Side-chain swaps in a minibinder against histidyl-tRNA synthetase

The target is histidyl-tRNA synthetase from Bacilli, possibly a single domain of it.

Target sequence: MLALEEEGIELDIEENLDLFIVTMGDQADRYAVKLLNHLRHNGIKADKDYLQRKIKGQMKQADRLGAKFTIVIGDQELENNKIDVKNMTTGESETIELDALVEYFKK

Starting binder: DDEEEEEILYYIIRIAHRIIDKIFNKIEEELKKKGNKKLLKKFKILKEYLYEIFFKFTKELIKKIKKRR

Structure prediction before any mutation:
Amino acid sequence: MLALEEEGIELDIEENLDLFIVTMGDQADRYAVKLLNHLRHNGIKADKDYLQRKIKGQMKQADRLGAKFTIVIGDQELENNKIDVKNMTTGESETIELDALVEYFKK
Amino acid sequence: DDEEEEEILYYIIRIAHRIIDKIFNKIEEELKKKGNKKLLKKFKILKEYLYEIFFKFTKELIKKIKKRR
Repeated sequence: MLALEEEGIELDIEENLDLFIVTMGDQADRYAVKLLNHLRHNGIKADKDYLQRKIKGQMKQADRLGAKFTIVIGDQELENNKIDVKNMTTGESETIELDALVEYFKK
Repeated sequence: DDEEEEEILYYIIRIAHRIIDKIFNKIEEELKKKGNKKLLKKFKILKEYLYEIFFKFTKELIKKIKKRR
């Protein structure tokens, strides 16, 4: 009976996103599934593509969902622990460490 | 048609992942409150395994749907 009676599970997925995660390759996709759990636990509205689209298609989905920011994760970003966070409104990017992502959105 | 089918599938997978995330996060919070460190550690291992299953399942499903076209 763990918490199911206590919660209507919130299914409103059409709300504005804080972050859309664009991935390149299986390792990045696998990582992004777990990253979403972590971000959502910290109150960050995030999502990703699940249809194995190419980057252009993923960027279109990010725009369709109204994402405020995007990141692109590939093998290099995972190895270097660095990503560029792109502001979708201004087009400006900031390079941060991948594990500083929650802190970035709490500012 | 194919575009509508992809949007429905995308919607279902997104909802499924969000539901799984909420359930896992709630379970972890409850285990932390009870102070059961052994069970919490076992649950985190199970969670990793279940996310790997989720990843593999959705990837194979999309592959099969795209192959039909």

All structures and binding outcomes here are computed predictions, not measurements.

The first trial makes two binder swaps, R14H and K59Q. R14, in helix 1, forms a salt bridge with target D47, hydrogen-bonds to the target's I13 backbone and lies against its Y50 and L65. K59, in helix 2, pairs with target D26. Predicted affinity is maintained, so the parent sequence stays. The pose shifts and Q59 only grazes the target, but H14 hydrogen-bonds to D47, which may stand in for the salt bridge.

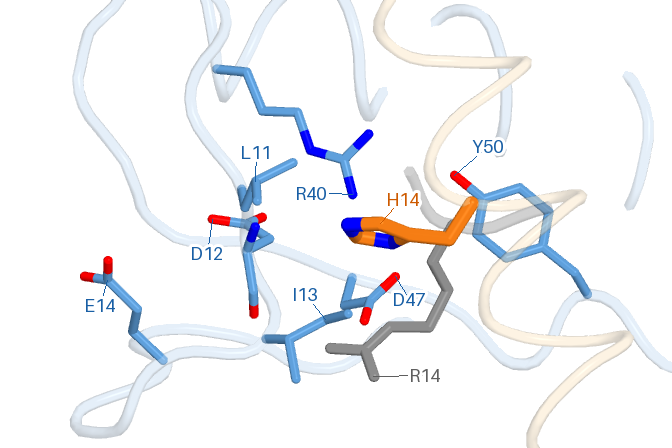
R14H near target I13, D47 and Y50, with the old side chain gray, the new one orange and target residues blue. The close-ups each come from a single predicted structure, whose polar contacts are dashed; the text goes by what most predictions agree on, which may be fewer bonds.

Next come R18Y and K26L in helix 1. R18 pairs with target D47 but sits near the like-charged target R40, while K26 has no lasting contact. In simulations, the variant is predicted to bind about as favorably as the parent sequence. Y18 rests against target D12 and R40, and L26 stays clear. Losing an attraction and a repulsion together may roughly cancel out.

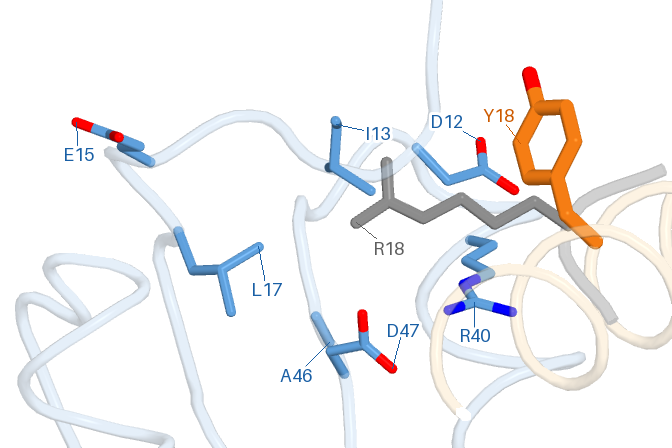
R18Y near target D12, R40 and D47.

R14I and K26V replace the arginine that bridges to target D47 and that same non-contacting lysine. Swap them in and the design ends up a weaker predicted binder. The model cannot place it reliably, so there are no new contacts to read. I suspect position 14, since isoleucine, unlike arginine or histidine, offers D47 no hydrogen bond, though V26 may contribute.

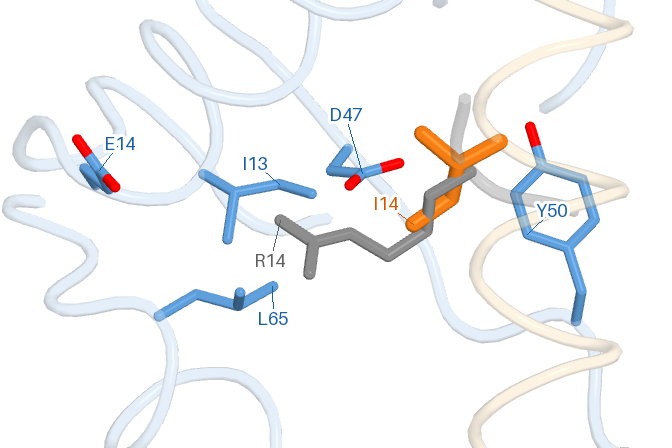
R14I near target I13, D47 and Y50.

The next trial combines R18W with E52W, removing R18's salt bridge to target D47 and the one from E52, in helix 2, to target R30. Predicted affinity holds about level. W18 lies against the target's I13 and R40, and W52 against R30. The broad rings may compensate for the lost charge pairs, but the parent sequence stays.

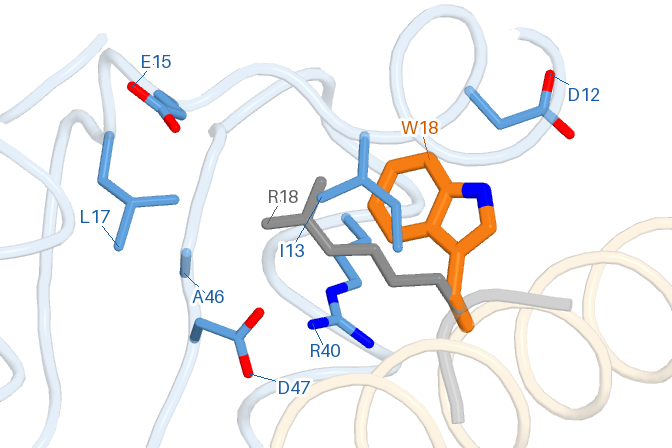
R18W near target I13, R40 and D47.

E7Q changes a glutamate early in helix 1 that forms salt bridges with target R53 and R64. In simulations, this variant is predicted to bind more favorably, and it becomes the parent sequence. Q7 hydrogen-bonds to target Q61 and rests against R64, while binder E3 and E6 take over the bridges to R64 and R53. The amide can both donate and accept hydrogen bonds, so it probably adds a useful contact while its acidic neighbors cover the arginines.

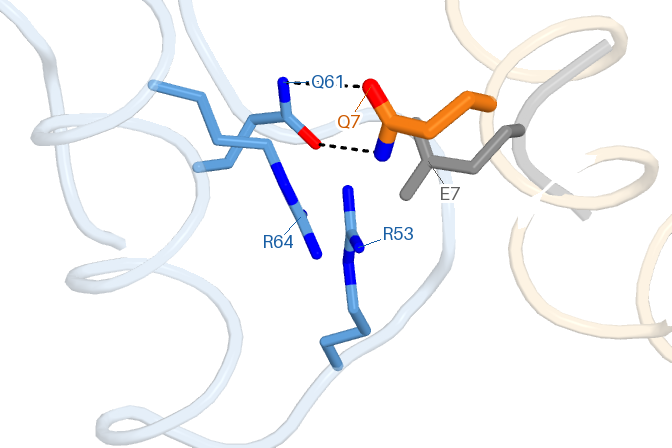
E7Q near target R53, Q61 and R64.

Now take E6K with E48F. Binder E6 touches target L51 and pairs with R53, and E48, in helix 2, pairs with target K34. With these swaps, the design is expected to be a weaker binder. K6 only brushes target L51, F48 hardly reaches K34, and binder E3 loses its bridge to R64. Giving up charge pairs for so little is the likely cost, though the two swaps cannot be separated.

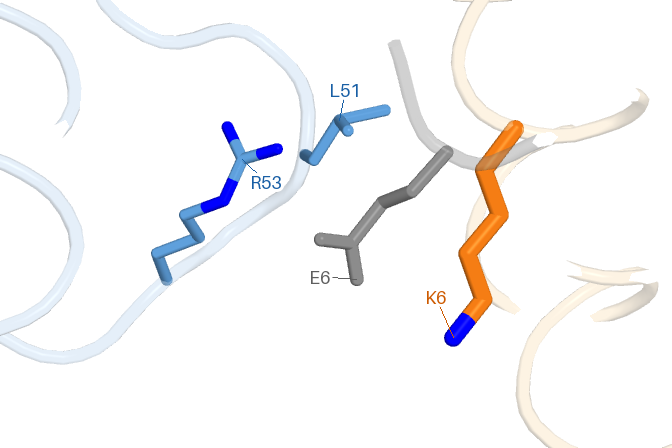
E6K near target L51 and R53.

Y10F and F55Y remove one hydroxyl and add another. Binder Y10 hydrogen-bonds to the target's K48 backbone and nestles among its D49, Y50, L51, Q61 and L65. F55, in helix 2, covers target D26, D29 and R30. Predicted affinity is essentially unchanged, and neither swap is kept. F10 loses the hydrogen bond but retains most of the packing, while Y55 gains a bond to D26. Either those changes offset each other or the hydroxyls matter little.

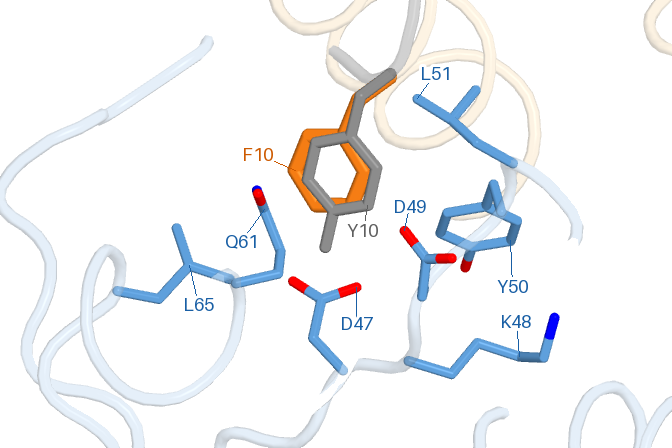
Y10F near target K48, Y50, L51 and Q61.

Y51L and K66R both fall in helix 2. In this parent, binder Y51 touches target V33, and K66 only skims target L51 and Q52. The modelled complex is more favorable, so both swaps carry forward. The new leucine fits against target V33 and N37, and R66 hydrogen-bonds to the backbone of target L51. Binder E29 also gains a bond to target H41, although E6 loses its bridge to R53. A better fit for leucine, arginine's longer reach, or both could explain the gain.

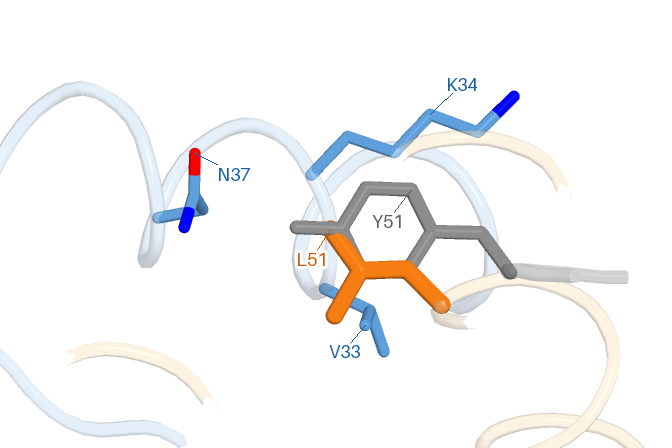
Y51L near target V33, K34 and N37.

I13V trims one carbon from a helix 1 side chain resting on target Y50. Swap it in and the design is predicted to bind much like the parent sequence, which stays. V13 still reaches Y50, so the extra carbon seems dispensable.

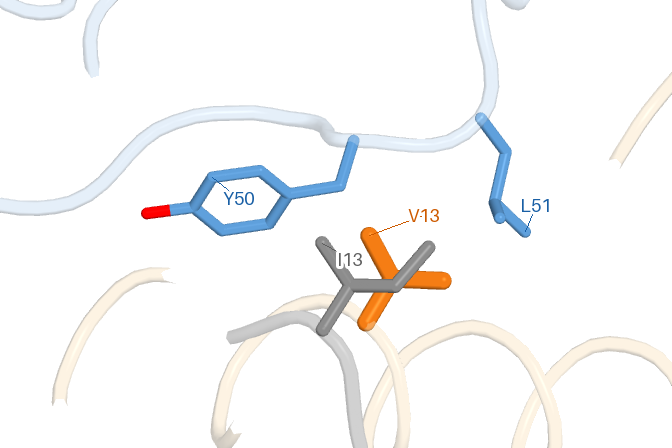
I13V near target Y50 and L51.

R14E comes next, together with N25L. R14 still pairs with target D47, and N25, farther along helix 1, hydrogen-bonds to target N37 and H41. Predicted affinity drops sharply, and no dependable binding geometry emerges. Glutamate would put a negative charge beside D47, and leucine cannot make asparagine's side-chain hydrogen bonds, so either could be damaging.

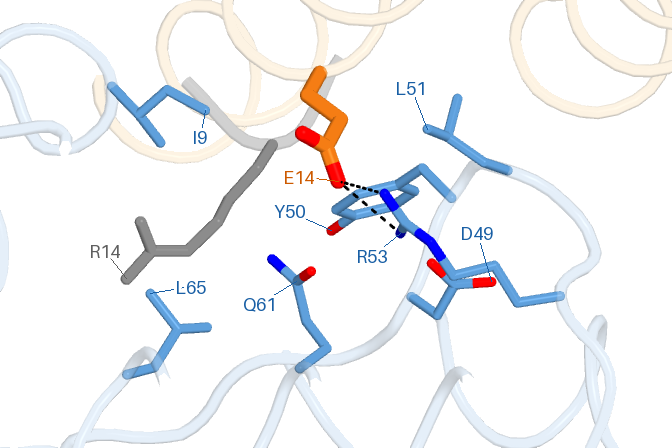
R14E with target D49, Y50, L51 and L65.

The following trial pairs R14F with F55N. Besides its salt bridge to target D47, R14 touches target Y50 and L65, while F55 now spans target D26, D29, R30 and V33. In the simulated complex, the variant is expected to bind less favorably than the parent sequence. F14 keeps only Y50. N55 retains V33 and hydrogen-bonds to D29 and K48, while binder H17 loses its hold on target V33, L36 and Y50. Leaving D47 without R14 is a plausible cause, but this trial alone cannot rule out N55.

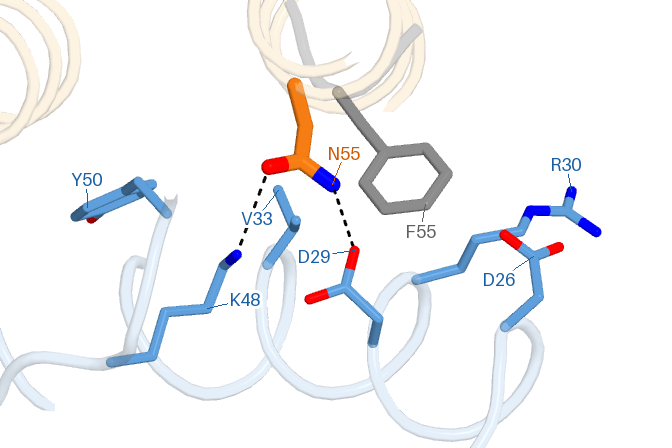
F55N near target D29, V33 and K48.

I19T and F24H alter two helix 1 residues with little direct role: I19 has no persistent target contact, and F24 just grazes target N37. Put them in and the design comes out a weaker predicted binder. Neither new side chain engages the target, and the small shifts elsewhere don't clearly explain the loss. The original hydrophobic residues may help hold the binder's helices together.

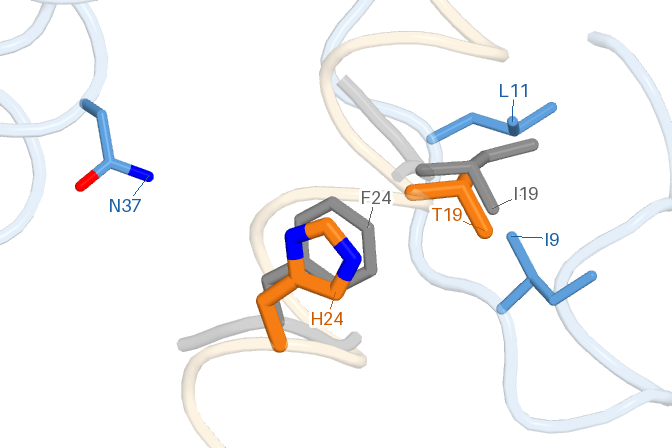
I19T and F24H with target I9, L11 and N37.

R14E is tried again, this time with F54Y. R14 is the partner of target D47, and F54, in helix 2, leans on target Y50. Predicted affinity is far worse, and the model finds no trustworthy placement. The added hydroxyl at 54 could contribute, but both large losses share R14E, which points to repulsion from D47.

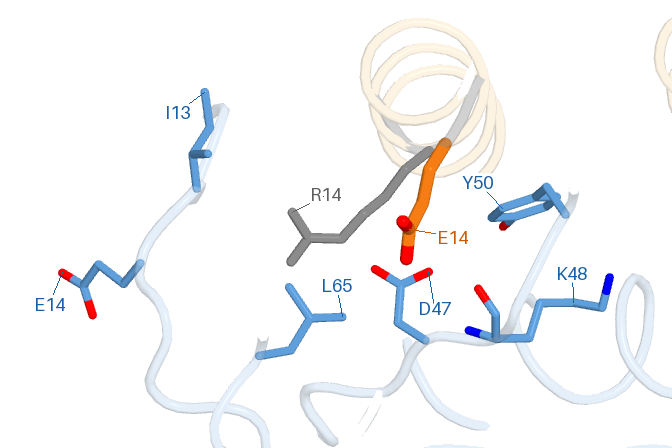
R14E laid onto the parent sequence's pose, near target D47, Y50 and L65.

I15N changes a helix 1 isoleucine that makes no consistent target contact in this parent. In complex with the target, the variant is predicted to bind more favorably, so it becomes the parent sequence. N15 touches target L11, and binder Q7 shifts its hydrogen bonding from target R53 and R64 back to Q61. A small polar residue may suit the edge of this acidic target loop, though the contacts only partly explain the gain.

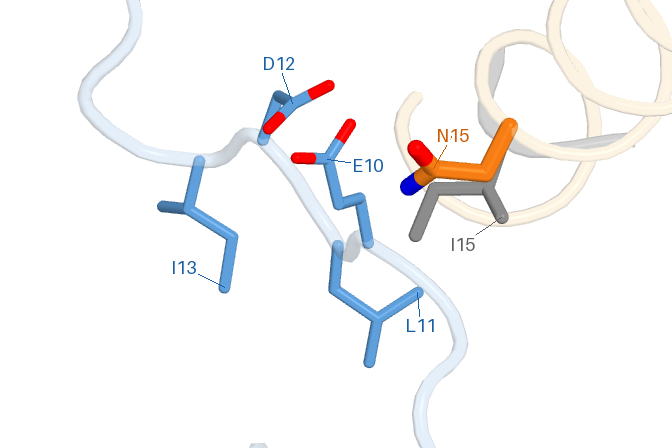
I15N near target E10, L11, D12 and I13.

E6D and E52D each shorten an acidic side chain by one carbon. Binder E6 now touches only target L51, while E52 lies against target R30 and pairs with it. Swap both in and the design is a stronger predicted binder, so both are kept. D6 still meets target L51 and D52 keeps the salt bridge, although binder K56 now sits near the like-charged R30. Shorter side chains may lose less freedom on binding, but the contacts show no clear cause, and neither swap is tested alone.

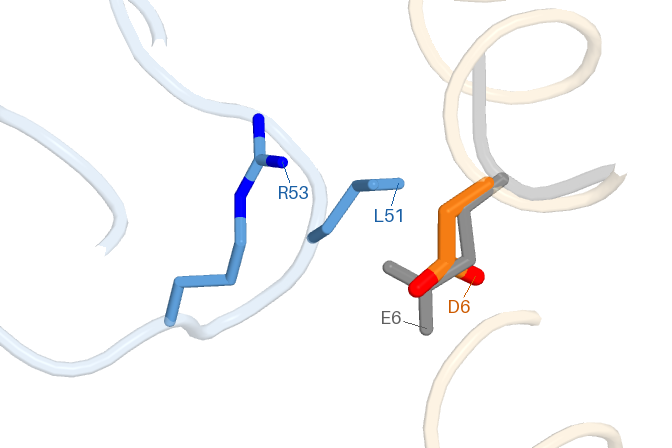
E6D near target L51 and R53.

F55N then returns by itself, replacing the ring that covers target D26, D29, R30 and V33. Predicted affinity is maintained, and the parent sequence stays. As before, N55 hydrogen-bonds to target D29 and K48, binder K59 gains a bridge to D29, and binder H17 loses contacts. The new polar interactions seem to balance the lost packing. That makes R14F the likelier cause of the earlier paired loss, although the parent has changed since.

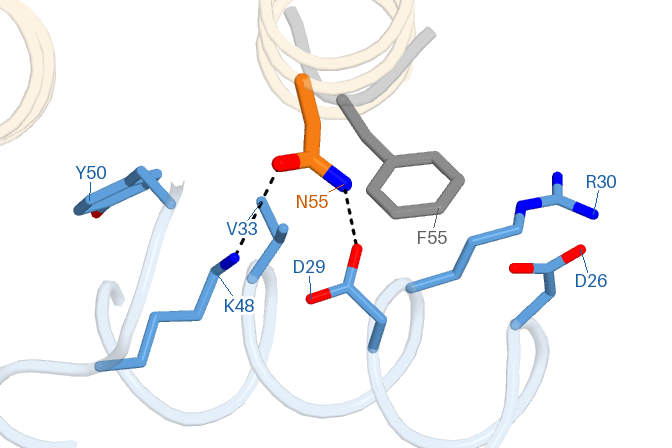
F55N near target D26, D29, V33 and K48.

The best design overall carries E6D, E7Q, I15N, Y51L, E52D and K66R. It has a confidently modelled interface and is predicted to bind far better than the start.

Final binder: DDEEEDQILYYIIRNAHRIIDKIFNKIEEELKKKGNKKLLKKFKILKEYLLDIFFKFTKELIKKIRKRR

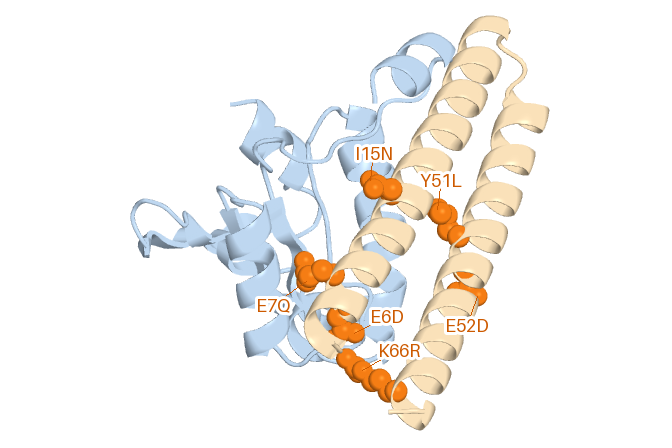
The whole final complex, with the target pale blue, the binder pale orange and side chains that differ from the start as orange spheres.

Against this target, the predictions most clearly favor a hydrogen-bond donor at binder position 14, facing target D47. Arginine suits it and histidine appears tolerated, while every variant with a hydrophobic or acidic residue there fares worse.

Around target Y50 and L51, the models favor an aromatic ring at binder position 10 and isoleucine or valine at 13, supported by binder H17 and F54. Near target V33 and N37, the best design uses leucine at 51, with binder D21, N25 and K47 hydrogen-bonding to N37. H17, D21 and K47 are never varied, so their importance is inferred from contacts alone.

At the edges, the predictions favor neutral amides at binder positions 7 and 15, each supported by a single swap. Aspartates at 6 and 52, and arginine at 66 alongside leucine at 51, are supported only as pairs. Position 18 accepts arginine or a large ring, and 55 accepts a ring or asparagine. The things to avoid are a negative charge at 14 above all, then losing the acids at 6 and 48 together, or making both 19 and 24 polar.